Side-chain changes at the interface of a nanobody and a response regulator

The surface covered by the nanobody combines an exposed hydrophobic stretch of helix with neighbouring loops rich in acidic and polar residues. It belongs to a response regulator from the Patescibacteria group, and the sequence used may represent one domain of that protein.

Target: MDKNVFLIEDDRFLREMLSQKLSEQKIKVDVAMDGKTALEMVKTIKPDLVLSDLLLPDVDGFDILAEIQKNPNFANVPVLVLSNLDRMEDIKRAKDLGAKDFMVKSNFTSNEIVAKVKEFLKI

Starting nanobody: QVQLVESGGGSVQPGGSLRLSCVVSGYTGGIYVTGWFRQVPGKGLEWVSGIERADGDAYYADSVKGRFTISQDNAKNTVYLQMNSLKPEDTAMYYCAASVLDRRTKRYKEYWGKGTQVTVSS

Residues are numbered sequentially along each chain, without an antibody numbering scheme. Initially, binder Y32, V33, F37 and W47 cover target F13, L14 and M17, CDR2 reaches target K21 and T109 to N111, and CDR3 meets the loops around target D10, L55 and N84. All structures, and all verdicts on whether binding rises, falls or holds, come from computation rather than measurement. Every change is in the binder, and each mutant is compared with the template, the best design up to that point.

1. T34F/Y59E/S99W/K106Y is predicted to be damaging. In CDR2, E59 gains a salt bridge to target K21 but sits near the like charge of E24. In CDR3, W99 trades a hydrogen bond to target D11 for packing on F13, and Y106 gives up the salt bridge to target D86. F34 remains marginal to the interface. The lost polar pairings may outweigh the added aromatic surface, and the starting design remains the template.

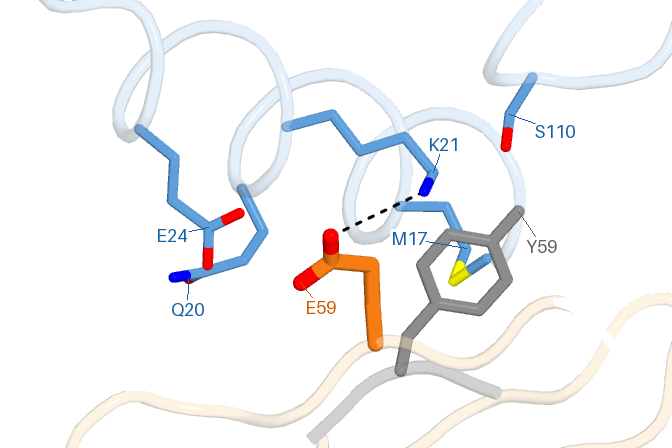
Y59E beside target M17, Q20, K21 and E24, with the old side chain gray, the new one orange and target residues blue. Throughout, dashed lines are the polar contacts of just the one model drawn; some don't hold up in repeat predictions, and the text doesn't count them.

2. The calculation disfavors V33T/A97Y/S99Y/K106R. In CDR1, the more polar T33 keeps target F13 but loses M17. Y99 rests against target D11 without serine's hydrogen bond, and Y97 reaches only F13, as alanine did. Since R106 preserves the salt bridge to target D86, the losses at 33 and 99 are likelier causes. The template stands.

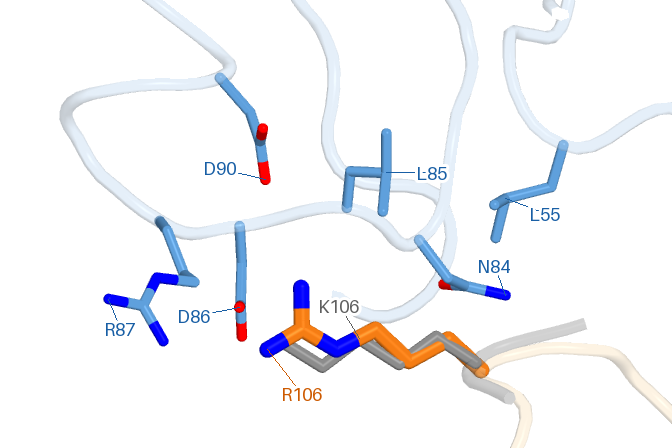
K106R near target N84, L85 and D86.

3. Y59V/Y108D is expected to enhance affinity. V59 extends its position's packing from target M17 to Q20 and K21. In CDR3, where tyrosine simply lay against target K105, D108 forms a salt bridge with it and a hydrogen bond to N84. These bonds plausibly offset the nearby negative charges of target E9, D11 and D53. Binder Y32 also shifts from target L14 to N84 and K105. Both changes enter the template.

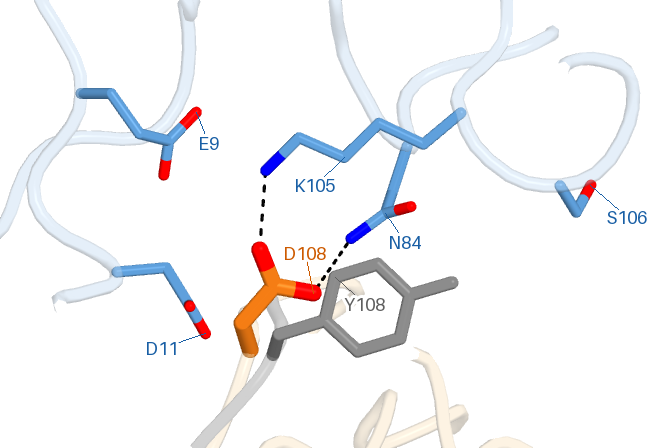
Y108D among target E9, D11, N84 and K105.

4. V59S/A98L is predicted to be tolerated, with little difference either way. The smaller S59 packs only on target M17, but the binder's framework may compensate, as W47 gains packing on M17 and Q20 and D62 hydrogen-bonds to Q20. Residue 98 only grazes target F13 in either form. Neither change is retained.

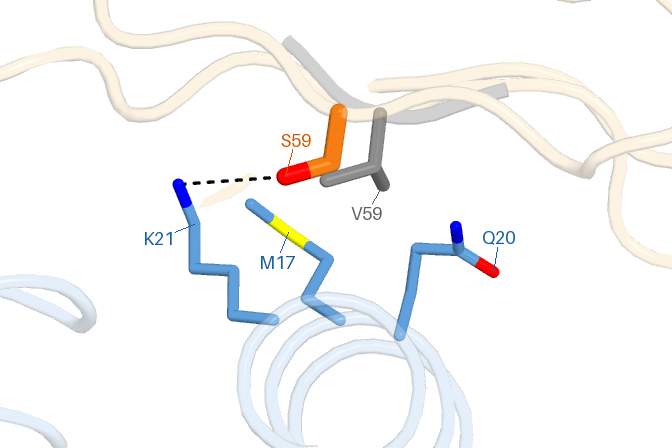
V59S facing target M17, Q20 and K21.

5. With G50D/D55E/A98L/T105A, the modelled interface deteriorates sharply. In CDR2, the longer E55 gains hydrogen bonds to target T109 and N111, while D50 brings a carboxylate against target F13, where burying a charge is probably costly. L98 stays peripheral and A105 loses a faint contact with target L55. Binder Y32 also lets go of target N84 and K105, and V33 of M17. The template is kept.

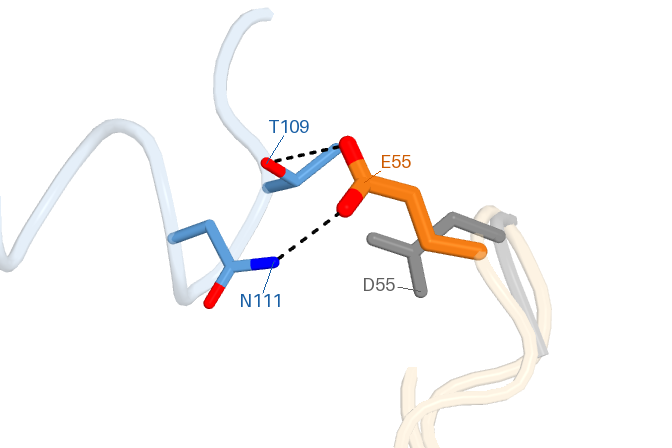
D55E next to target T109 and N111.

6. Y32H/V59L/A97L/R107T is expected to hurt considerably. H32 packs on target L14 and K105 but lacks tyrosine's hydrogen bond to N84. The short T107 keeps target L55 but loses arginine's hydrogen bond to the L56 backbone, and removes a positive charge from an acidic neighbourhood. L59 and L97 add bulk without finding new partners. Lost polar contacts offer one explanation, and the mutant is set aside.

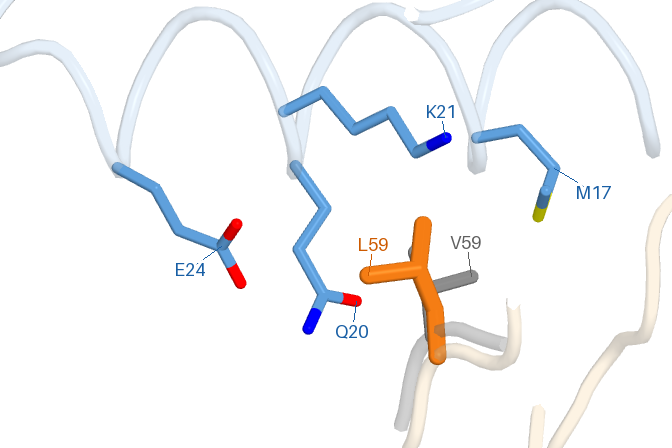
V59L alongside target M17, Q20, K21 and E24.

7. Y32F/G35R/I51T is strongly disfavored by the calculation. No reliable binding arrangement emerges, so new contacts cannot be assigned. F32 lacks the hydroxyl of the tyrosine that bonded to target N84, and I51 had only brushed target M17. G35 lies at the edge of target F13, where a long, charged arginine might obstruct docking. The template is unchanged.

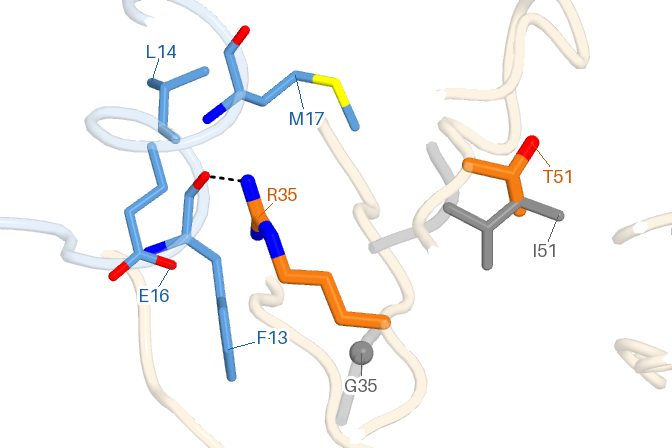
G35R and I51T with target F13, L14, E16 and M17.

8. V33L/V59S/D102G is predicted to be advantageous. The longer L33 adds target L14 to its contacts with F13 and M17, spanning the hydrophobic patch. In CDR3, D102 had no stable partner, whereas G102 hydrogen-bonds to target N84 through its backbone, perhaps helped by glycine's flexibility. S59 withdraws from the helix and binder W47 gains target M17 and Q20, as in mutant 4. That mutant's neutral result points toward positions 33 and 102 here. All three changes are carried forward.

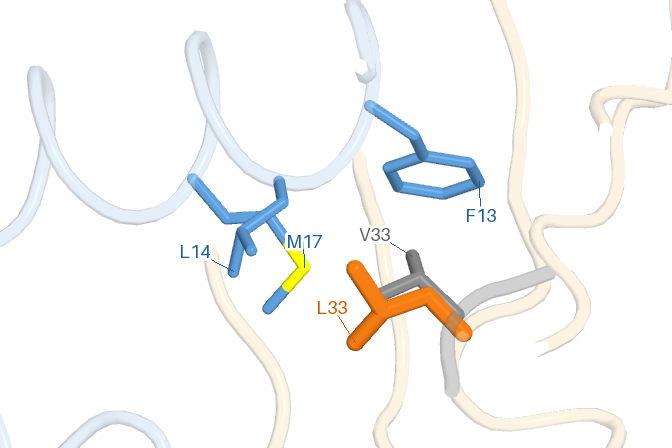
V33L against target F13, L14 and M17.

9. R104T/D108H is expected to reduce affinity. H108 hydrogen-bonds to target D11 but forfeits the salt bridge to K105 and the hydrogen bond to N84. T104 loses the backbone hydrogen bond that R104 made with target L85, and binder L101 leaves target K105 and S106. Relieving the acidic crowding at 108 apparently does not repay these losses, and the template stays.

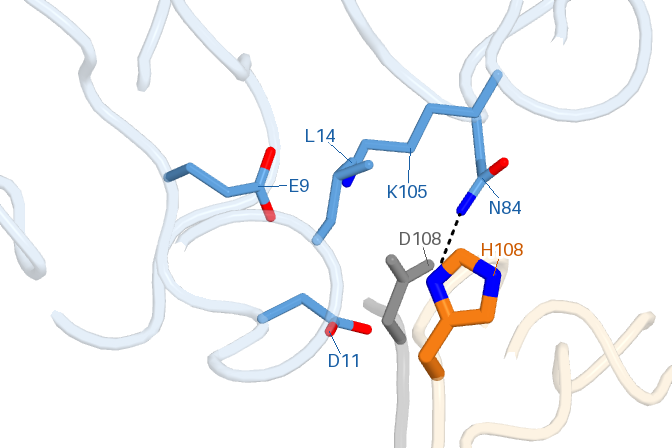
D108H surrounded by target E9, D11, L14, N84 and K105.

10. Y32I/G35R is predicted to be severely damaging. In this template, Y32 packs on target L14 and hydrogen-bonds to the backbone of target F108, a bond that an isoleucine side chain cannot make. As in mutant 7, the model finds no dependable placement for the binder. Their shared G35R is suspect, but both also replace Y32, so the cause is not isolated. Neither change is kept.

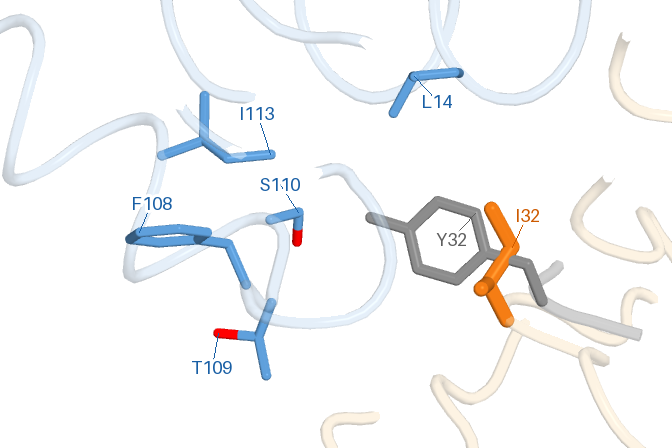
Y32I near target L14, F108, T109 and S110.

11. The calculation heavily disfavors E52T/A97W/L101T/D108T. In CDR2, T52 touches target M17 but loses both of glutamate's hydrogen bonds to S110. T101 gives up packing on target K105 and S106, and T108 keeps the hydrogen bond to target N84 without the K105 salt bridge. Despite its size, W97 hardly meets target F13. Weakening two loops at once probably explains the large decline, and the template is retained.

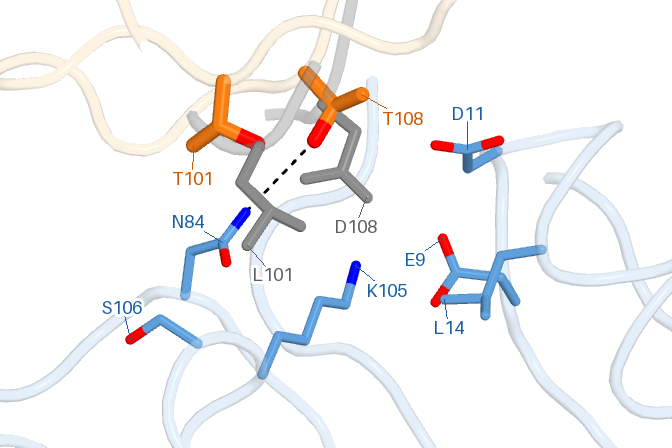
D108T and L101T near target D11, N84, K105 and S106.

12. For Y32D/R107W/D108S, the modelled interface deteriorates greatly. D32 has no consistent contact in place of tyrosine's. W107 retains target P57 but loses L55, L56 and the salt bridge to D10, while S108 merely rests on target D11, without its bonds to N84 and K105. CDR3 thus loses two complementary charges, a plausible reason for the result. The template does not change.

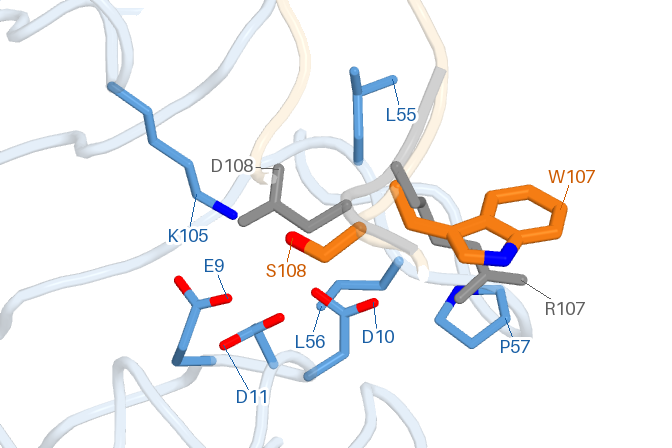
D108S and R107W with target D10, D11, L55, P57 and K105.

13. Y32V/L33F/S99G/G102A is expected to reduce affinity substantially. F33 covers the same three target residues as leucine, and A102 preserves the backbone hydrogen bond to target N84. However, the short V32 falls out of steady contact, and G99 loses the hydrogen bond to target D11. These two losses are the more evident explanation, and the mutant is not adopted.

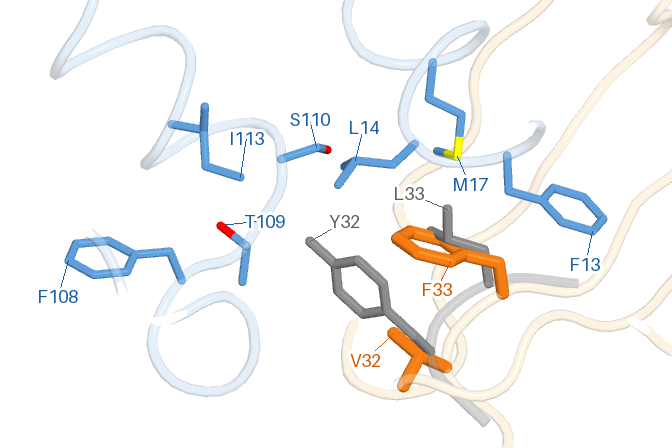
L33F and Y32V near target F13, L14, M17 and F108.

14. Y32R/T34A/G50N/R104P is expected to help. R32 exchanges tyrosine's contacts with target L14 and F108 for a hydrogen bond to N84 and packing on K105. N50 packs on target F13 and hydrogen-bonds to S110, suggesting that a neutral amide suits this site better than the aspartate of mutant 5. Binder W47 and S59 gain hydrogen bonds to target Q20 and K21, respectively. A34 stays marginal, P104 loses the backbone bond to target L85, and binder L33 leaves target M17. The four changes enter the template together, their individual contributions unresolved.

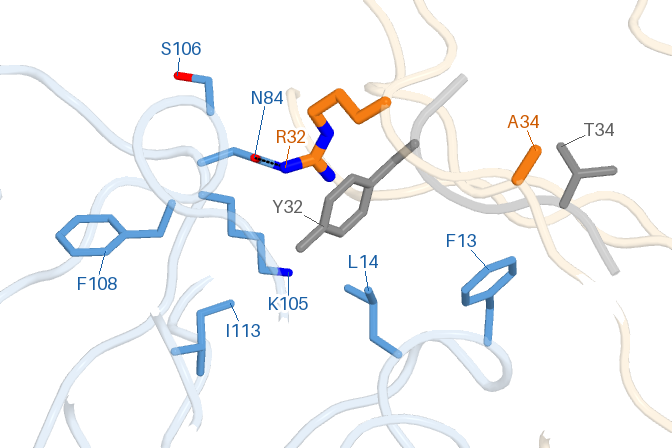
Y32R and T34A with target F13, L14, N84 and K105.

15. N50F/S59L is disfavored by the calculation. F50 packs on target F13 and E16 but loses the hydrogen bond to S110, and L59 replaces the bond to target K21 with packing on M17 and Q20. The binder shifts, and its W47 loses target M17 and the backbone bond to Q20. The greater bulk may displace it from a better fit, and the template stands.

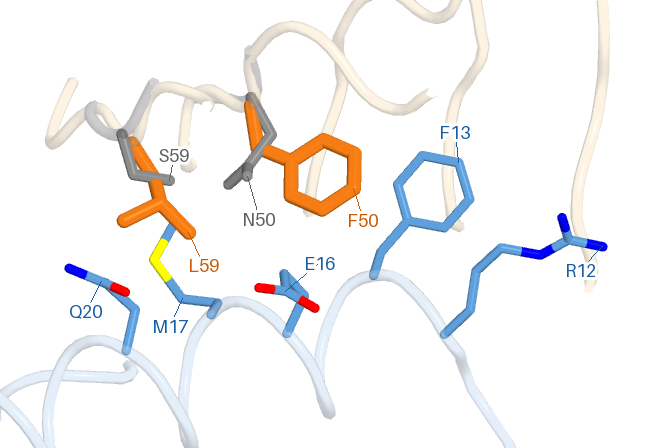
N50F and S59L near target F13, E16, M17 and Q20, with the old binder laid onto the new pose.

The best design overall is mutant 14, which carries Y32R/V33L/T34A/G50N/Y59S/D102G/R104P/Y108D relative to the start. It is predicted to bind far better than the starting nanobody, and its interface is modelled with confidence.

Final nanobody: QVQLVESGGGSVQPGGSLRLSCVVSGYTGGIRLAGWFRQVPGKGLEWVSNIERADGDASYADSVKGRFTISQDNAKNTVYLQMNSLKPEDTAMYYCAASVLGRPTKRDKEYWGKGTQVTVSS

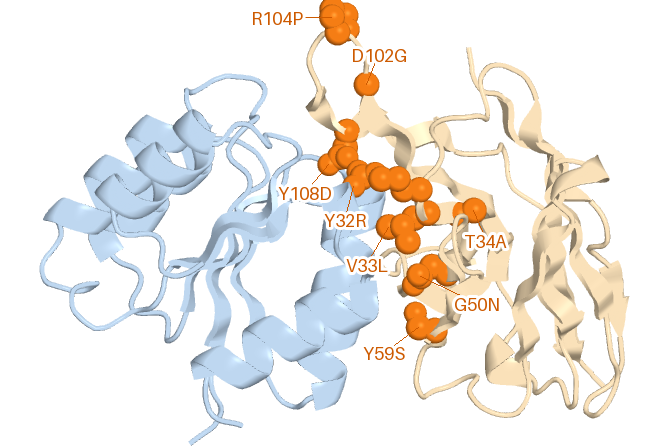
The final complex, with the target pale blue, the binder pale orange and side chains that differ from the start as orange spheres.

The predictions favor a hydrophobic centre ringed by specific polar contacts, although no change was tested alone. On the helix, target F13 is covered by binder L33, F37, A97 and W112, and target M17, Q20 and K21 by binder W47. Around this centre, the favored binder residues are a long hydrogen-bonding side chain at 32, a neutral amide at 50 and glutamate at 52 for target S110, a small residue at 59, and serine at 99 for target D11. CDR3 fares best with charges matched to the target, namely binder K106 with D86, R107 with D10 and D108 with K105. The calculations argue against losing these pairings, against short side chains at binder position 32, against arginine at 35 or aspartate at 50, and against added bulk at 50, 97 or 99.